Scientist: The target is a TF-B3 domain-containing protein from Maleae, possibly just one domain of it, and the binder is a 65-residue minibinder.

Target sequence: MAGSPPFPRRFFKPLIPGFEYTISIPAGFSQNLNERNMKKAVIESCQGSWQVGVARTGDGTLYFEGGWEEFVKYHNLKVGDFLVFKHLGRMVFHVKVYEPLGCEKAFPPPPAAAAAAAAAPSTSSPLFFLKSISETHSLPSKCYVTIPSEFVKAHGLGDRKKMILKVRFVGGKWPVELGTWQGGKRGAAISLRTAIRTRGWYKFYEDNGLKIGDCCKFVLKEVPDSKSKPVIMEVDIKRMVLGSSKAVVNFE

Starting binder: MSELSEELREIFERMMERFIKTFSKLVAQMLKSGEISEEEAFIAAIEFGEDLQEFKRAFEEFLKN

Folding the sequences together gives this model.
């Protein structure tokens, strides 16, 4: 292997909203790959190996696509995480996953980390959360809209079952149901997830003409004292227009 | 601007701050461990800055629409 010396073998990627679909290789890094024309890559982690598709933009920047979503789902990647890719040669990369503040994500989790997570402090949270509409939010029979766990804890939503969505400036009310599920097990630790259930959500999605790429801001308006009464949530919808961000063209 | 736009901007700014803090800590850890060189850290910072600028551009375009 000819040692081409000064260029790094690693690149860093912050996981910003939209990362679930594709992730780009930095342009400077892409220009130094000998195998730039390959359509497939292998991404390795401590958990295994995934084959992903490789496409390129008009300026020659490479990005991972087909198969990338499976890697994302398997590793439970979230906005705020960081990935460090190490190029191993050809189109093979080893990936390490880091949580916010630089802690390497555990697979499987060590017992000490589970104990620390259980002691996490309560902090003030915003009165809203954002959701970018993805393909999984558009499925008529199996779409869930997860609510961030910090938001659920901060506002006591984990034992609520009813919510009404309202659309700012448009009017109308969409009754939805909340569900809480076990999200995973780590020894004795149980991760609970709260989400808006499919049936009520799909009507909201359809009635408001949501499309993949739209962003919804869910603003908490009322949490009634009675748990039998619905939580009131106002939704502001920002419509994404064609070509407003990274429109990536596959040149094969 | 609207009250919604101001609130979204605050969320965006907090996300940016978290990315910057996380990147800084991660690079510092890797420099200390010898996993990366100072040159690699410099290049990584440039690439990270480009990712953040693209995120900012996409966010500002989102607010306009």

What is the site like?

Colleague: It is a largely hydrophobic strand surface around target Phe12, Pro14 and Phe82, bordered by proline-rich loops and the positive charges of Arg10, Lys13 and Lys96. Two binder helices and their connecting loop cover it. All structures and binding verdicts here come from computation, not experiment.

Scientist: What does D51V, in the second helix, do?

Colleague: It is predicted to weaken binding. Binder Asp51 forms a salt bridge with target Lys13 and rests against Pro14. Valine keeps only the proline contact, and the pose shifts. Losing the charge pair is a likely cause.

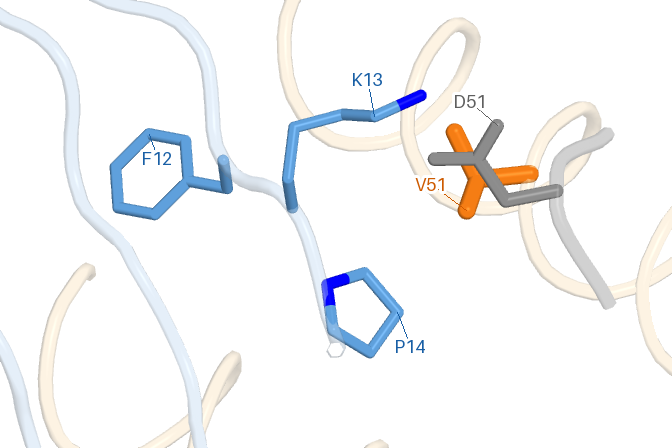
D51V beside target Phe12, Lys13 and Pro14, with the old side chain gray, the new one orange and target residues blue. In every panel, a dashed line is a polar contact in that particular model; the discussion ignores those that don't recur across predictions.

Scientist: And E47L, one turn earlier?

Colleague: Predicted binding is essentially unchanged. Glu47 touches target Pro26, while leucine also reaches Pro8, Gly28 and Phe29. The binder moves, though, and losses elsewhere, including binder Glu35's backbone hydrogen bond to target Arg10, may cancel the gain.

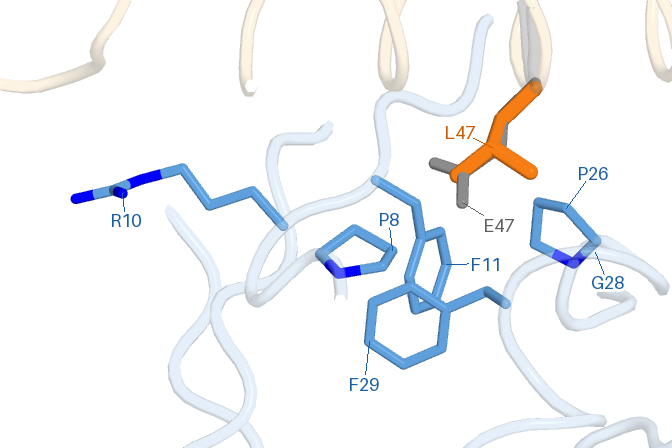
E47L with target Pro8, Arg10, Phe11, Pro26, Gly28 and Phe29.

Scientist: What about R18Q, in the first helix?

Colleague: That variant is a better predicted binder and becomes the reference, our best design so far. Arg18 only grazes target Pro100, whereas glutamine settles against it as the pose adjusts. A shorter, neutral side chain may fit more easily beside the proline ring.

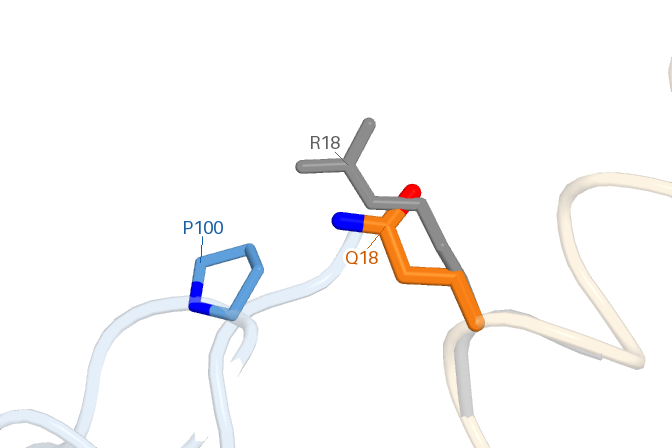
R18Q next to target Pro100.

Scientist: How does I11K fare, also in that helix?

Colleague: It is predicted to be tolerated, without displacing the reference. The pose shifts, but neither isoleucine nor lysine makes lasting contact with the target, which probably explains the indifference.

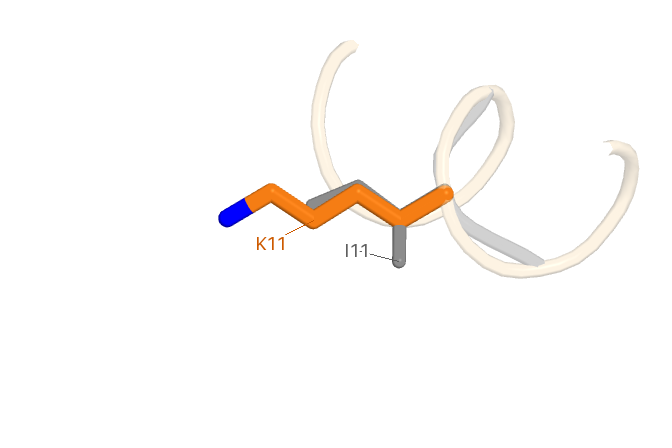
I11K, with no target residue close enough to draw.

Scientist: Suppose M15D is combined with E35A.

Colleague: Predicted binding is greatly reduced. In the reference, Met15 lies against target Pro17, and the loop residue Glu35 has its backbone hydrogen bond to Arg10. The variant cannot be placed reliably, so its contacts are unknown. Aspartate may suit a nonpolar contact badly, but either mutation could be responsible.

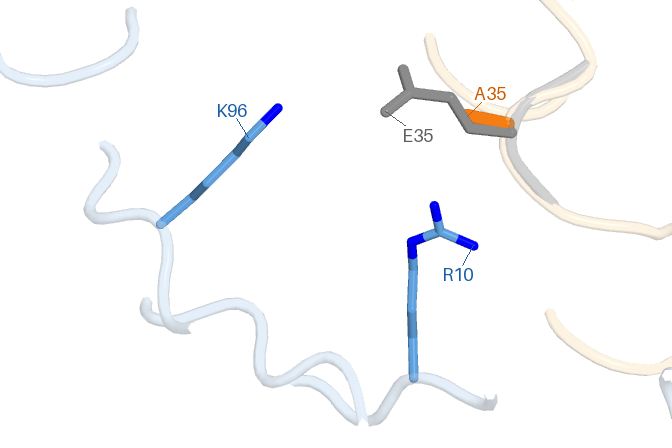
E35A overlaid on the reference pose, near target Arg10 and Lys96.

Scientist: What happens with E40D, early in the second helix?

Colleague: Predicted binding stays about level, and the reference stands. Neither acid touches the target consistently, so shortening the side chain while keeping its charge seems to matter little.

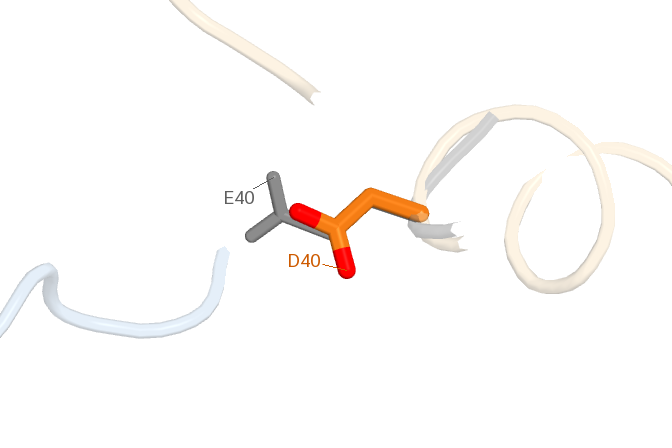
E40D, with no target residue within drawing range.

Scientist: And F55M, farther along?

Colleague: It is a far poorer predicted binder. Phe55 covers target Ile16 and Pro17. Methionine meets Pro14 and Ile16 in a shifted pose, and binder Ile36 reaches Arg10. A flexible chain may seat less well than the ring, but these contacts hardly explain so large a drop.

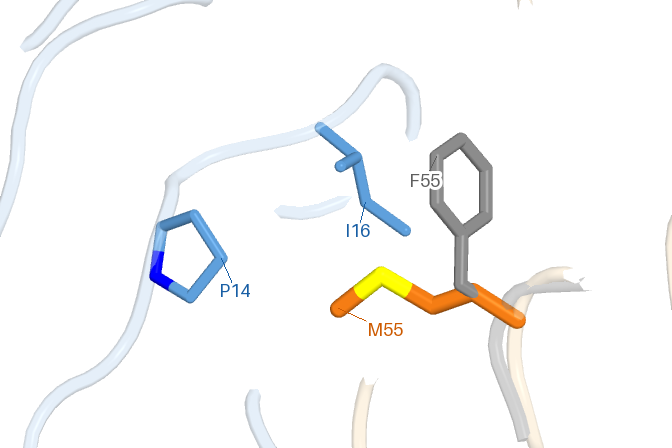
F55M beside target Pro14 and Ile16.

Scientist: What do E35R and E39R do together?

Colleague: They are predicted to be severely damaging. Glu35 bonds to target Arg10 in the reference, while Glu39 has no stable partner. No dependable arrangement emerges for the variant. Reversing both charges near target Arg10 and Lys96 could cause repulsion, though neither mutation is isolated.

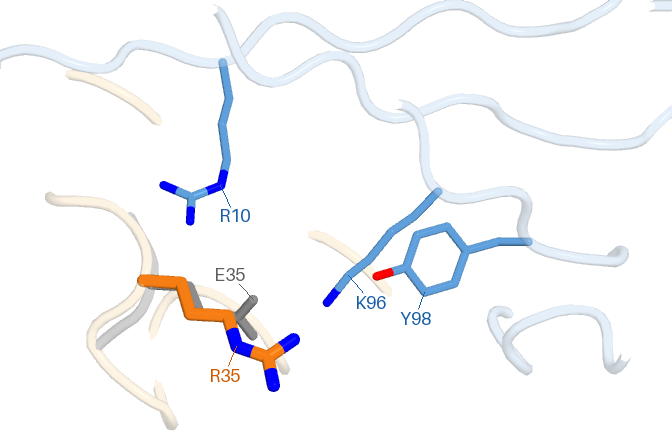
E35R overlaid on the reference pose, with target Arg10, Lys96 and Tyr98.

Scientist: How about F19Y with E35K?

Colleague: This pair is far inferior by the score. Phe19 nestles among target Pro14, Leu15, Ile16, Gly80 and Phe82, and Glu35 sits by Arg10. The variant's placement is too uncertain to read contacts from. A hydroxyl might crowd that hollow, or lysine might repel the arginine.

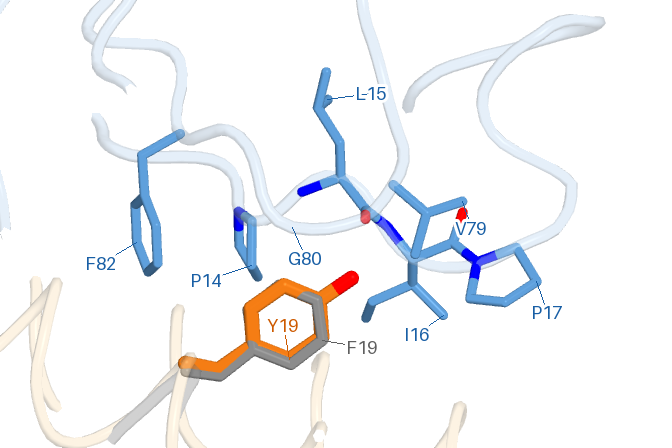
F19Y overlaid on the reference pose, among target Pro14, Leu15, Ile16, Pro17, Val79, Gly80 and Phe82.

Scientist: What does Q29V do, late in the first helix?

Colleague: It reduces predicted binding. Gln29 just brushes target Gly102, and valine has no regular contact. So small a loss explains little, although valine's weaker preference for helices may contribute.

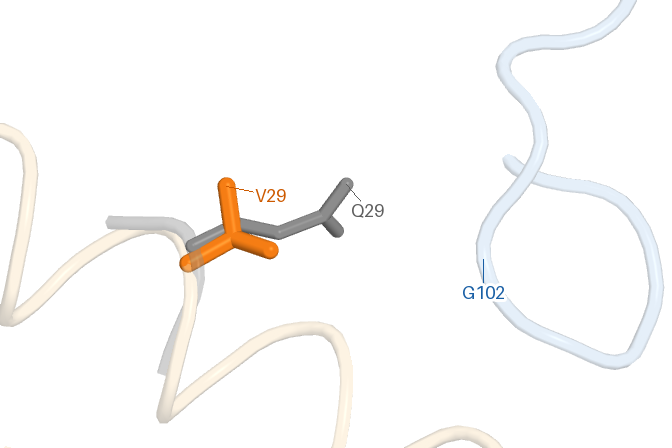
Q29V near target Gly102.

Scientist: And Q29E together with D51S?

Colleague: The combination is predicted to weaken binding. Glu29 loses the faint touch on target Gly102. Ser51 stays against Pro14 but replaces the Lys13 salt bridge with a hydrogen bond, and the pose shifts. That fits a preference for charge at 51, yet position 29 could also account for it.

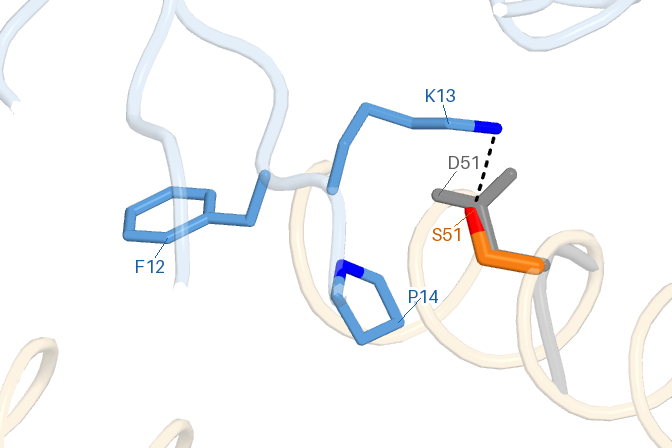
D51S with target Phe12, Lys13 and Pro14.

Scientist: What about F23S, midway along the first helix?

Colleague: Predicted binding is sharply reduced. Phe23 presses against target Phe12 and Phe82, while serine scarcely reaches Phe82. The binder moves, losing Phe19's contact with Phe82 and Thr22's hydrogen bond to target Leu101. New polar contacts elsewhere apparently cannot compensate for a gap in the aromatic core.

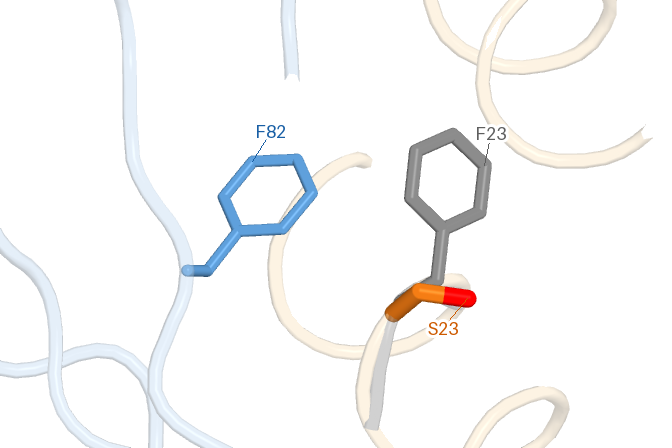
F23S beside target Phe82.

Scientist: And its neighbor, with T22M?

Colleague: That is a poorer predicted binder. Thr22 contacts target Phe82, Pro100 and Leu101, and hydrogen-bonds to the Leu101 backbone. Methionine retains Phe82 and Pro100 in an altered pose but lets go of Leu101, suggesting that a small hydroxyl-bearing residue fits better.

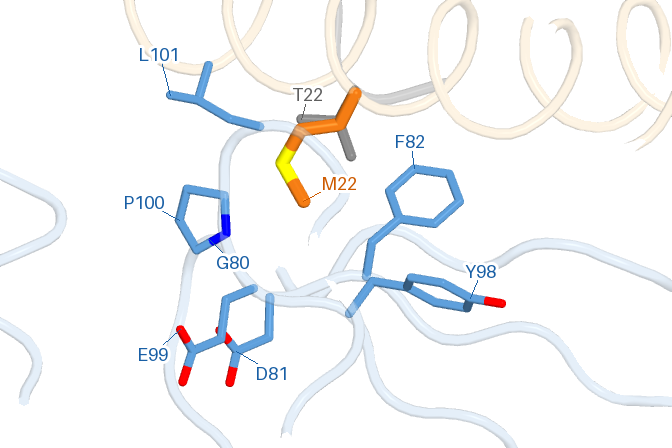
T22M with nearby target residues, including Phe82, Tyr98, Pro100 and Leu101.

Scientist: How does E47I turn out?

Colleague: It is predicted to strengthen binding and becomes the reference, with R18Q retained. Glutamate touches target Pro26, while isoleucine adds Phe7, Gly28 and Phe29. As the pose shifts, binder Phe48 gains target Phe12 and Phe55 leaves Pro17, among other exchanges. Since leucine made little difference, shape probably matters as well as hydrophobicity.

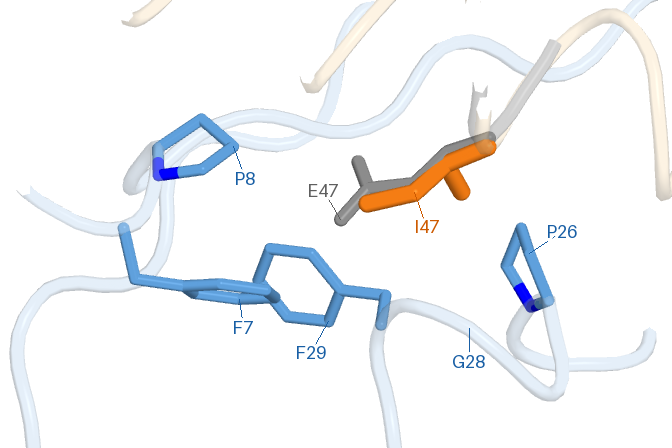
E47I among target Phe7, Pro8, Pro26, Gly28 and Phe29.

Scientist: What comes of L26Y with E35N?

Colleague: The pair is predicted to be highly damaging. In this reference, Leu26 lies against target Phe82 and Tyr98, and Glu35 supplements its backbone bond with salt bridges to Arg10 and Lys96. The variant has no trustworthy pose. Tyrosine may be too bulky, and asparagine cannot form salt bridges, but their effects are inseparable.

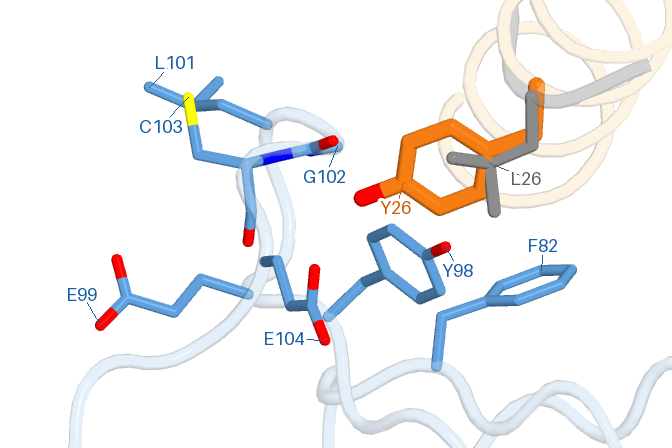
L26Y overlaid on the reference pose, with target residues including Phe82, Tyr98 and Leu101.

Scientist: And L26V with F55V?

Colleague: Predicted binding is about the same, so the reference stays. Val26 preserves the contacts with target Phe82 and Tyr98, and Val55 preserves the one with Ile16, though binder Phe19 loses Phe82. Smaller hydrophobic residues seem adequate in this pairing, so position 55 does not strictly need a ring.

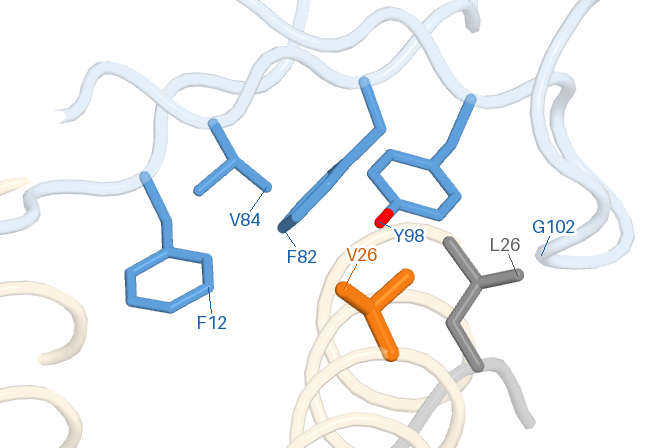
L26V with target Phe12, Phe82, Val84, Tyr98 and Gly102.

Scientist: What about F19A with F55Y?

Colleague: That variant is superior by the score and becomes the reference. Ala19 keeps target Pro14 but gives up Ile16, Gly80 and Phe82. Tyr55 keeps Ile16, adds Pro14 and Lys13, and hydrogen-bonds to that lysine. In the shifted pose, binder Met15 reaches Ile16 and Leu26 reaches Gly102, while Glu35's backbone bond and Phe48's contact with Pro14 disappear. Alanine may make room for this reseating, but neither mutation can take the credit alone.

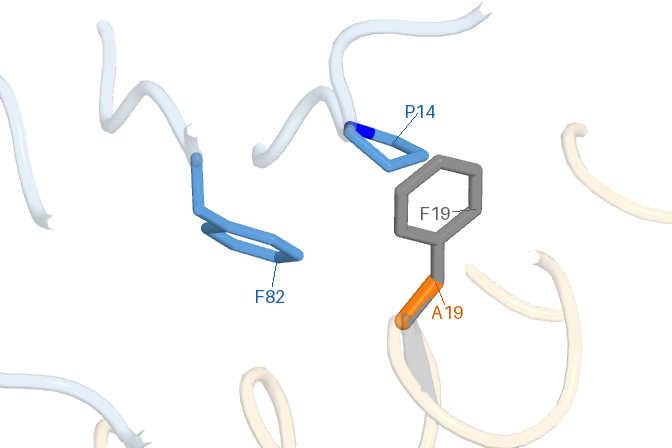
F19A beside target Pro14 and Phe82.

Scientist: Which design is best overall?

Colleague: That last variant, carrying R18Q, F19A, E47I and F55Y. It is a far better predicted binder than the start, with a confidently modelled interface.

Final binder: MSELSEELREIFERMMEQAIKTFSKLVAQMLKSGEISEEEAFIAAIIFGEDLQEYKRAFEEFLKN

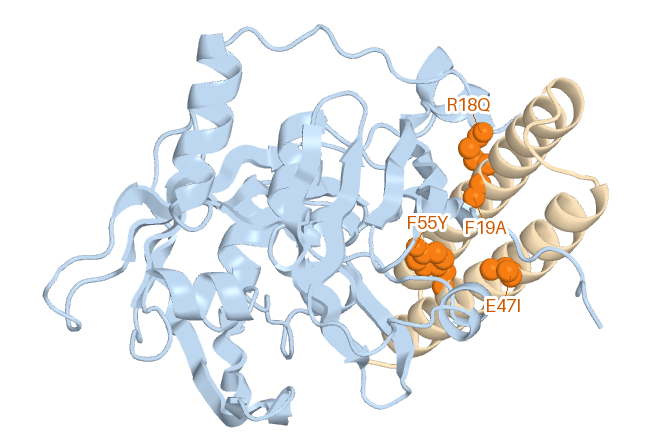
The final complex, with the target pale blue, the binder pale orange and side chains that differ from the start as orange spheres.

Scientist: So what does this target want from a binder?

Colleague: The predictions favor a hydrophobic core over target Phe12, Phe82, Val84 and Tyr98, supplied by binder Phe23, Leu26, Val27, Met30 and Phe48. They favor isoleucine at 47 against target Phe7, Pro26 and Phe29, threonine at 22, and glutamine at 18 and 29. Alanine at 19 paired with tyrosine at 55 suits the region around target Pro14 and Ile16.

At the positively charged rim, they favor Asp51 opposite target Lys13 and probably Glu35 opposite Arg10. Every variant replacing Glu35 is a far poorer predicted binder, though each carries a second mutation. They argue against serine at 23, methionine at 22 or 55, valine at 29 or 51 and, more tentatively, positive charge around the binder's loop.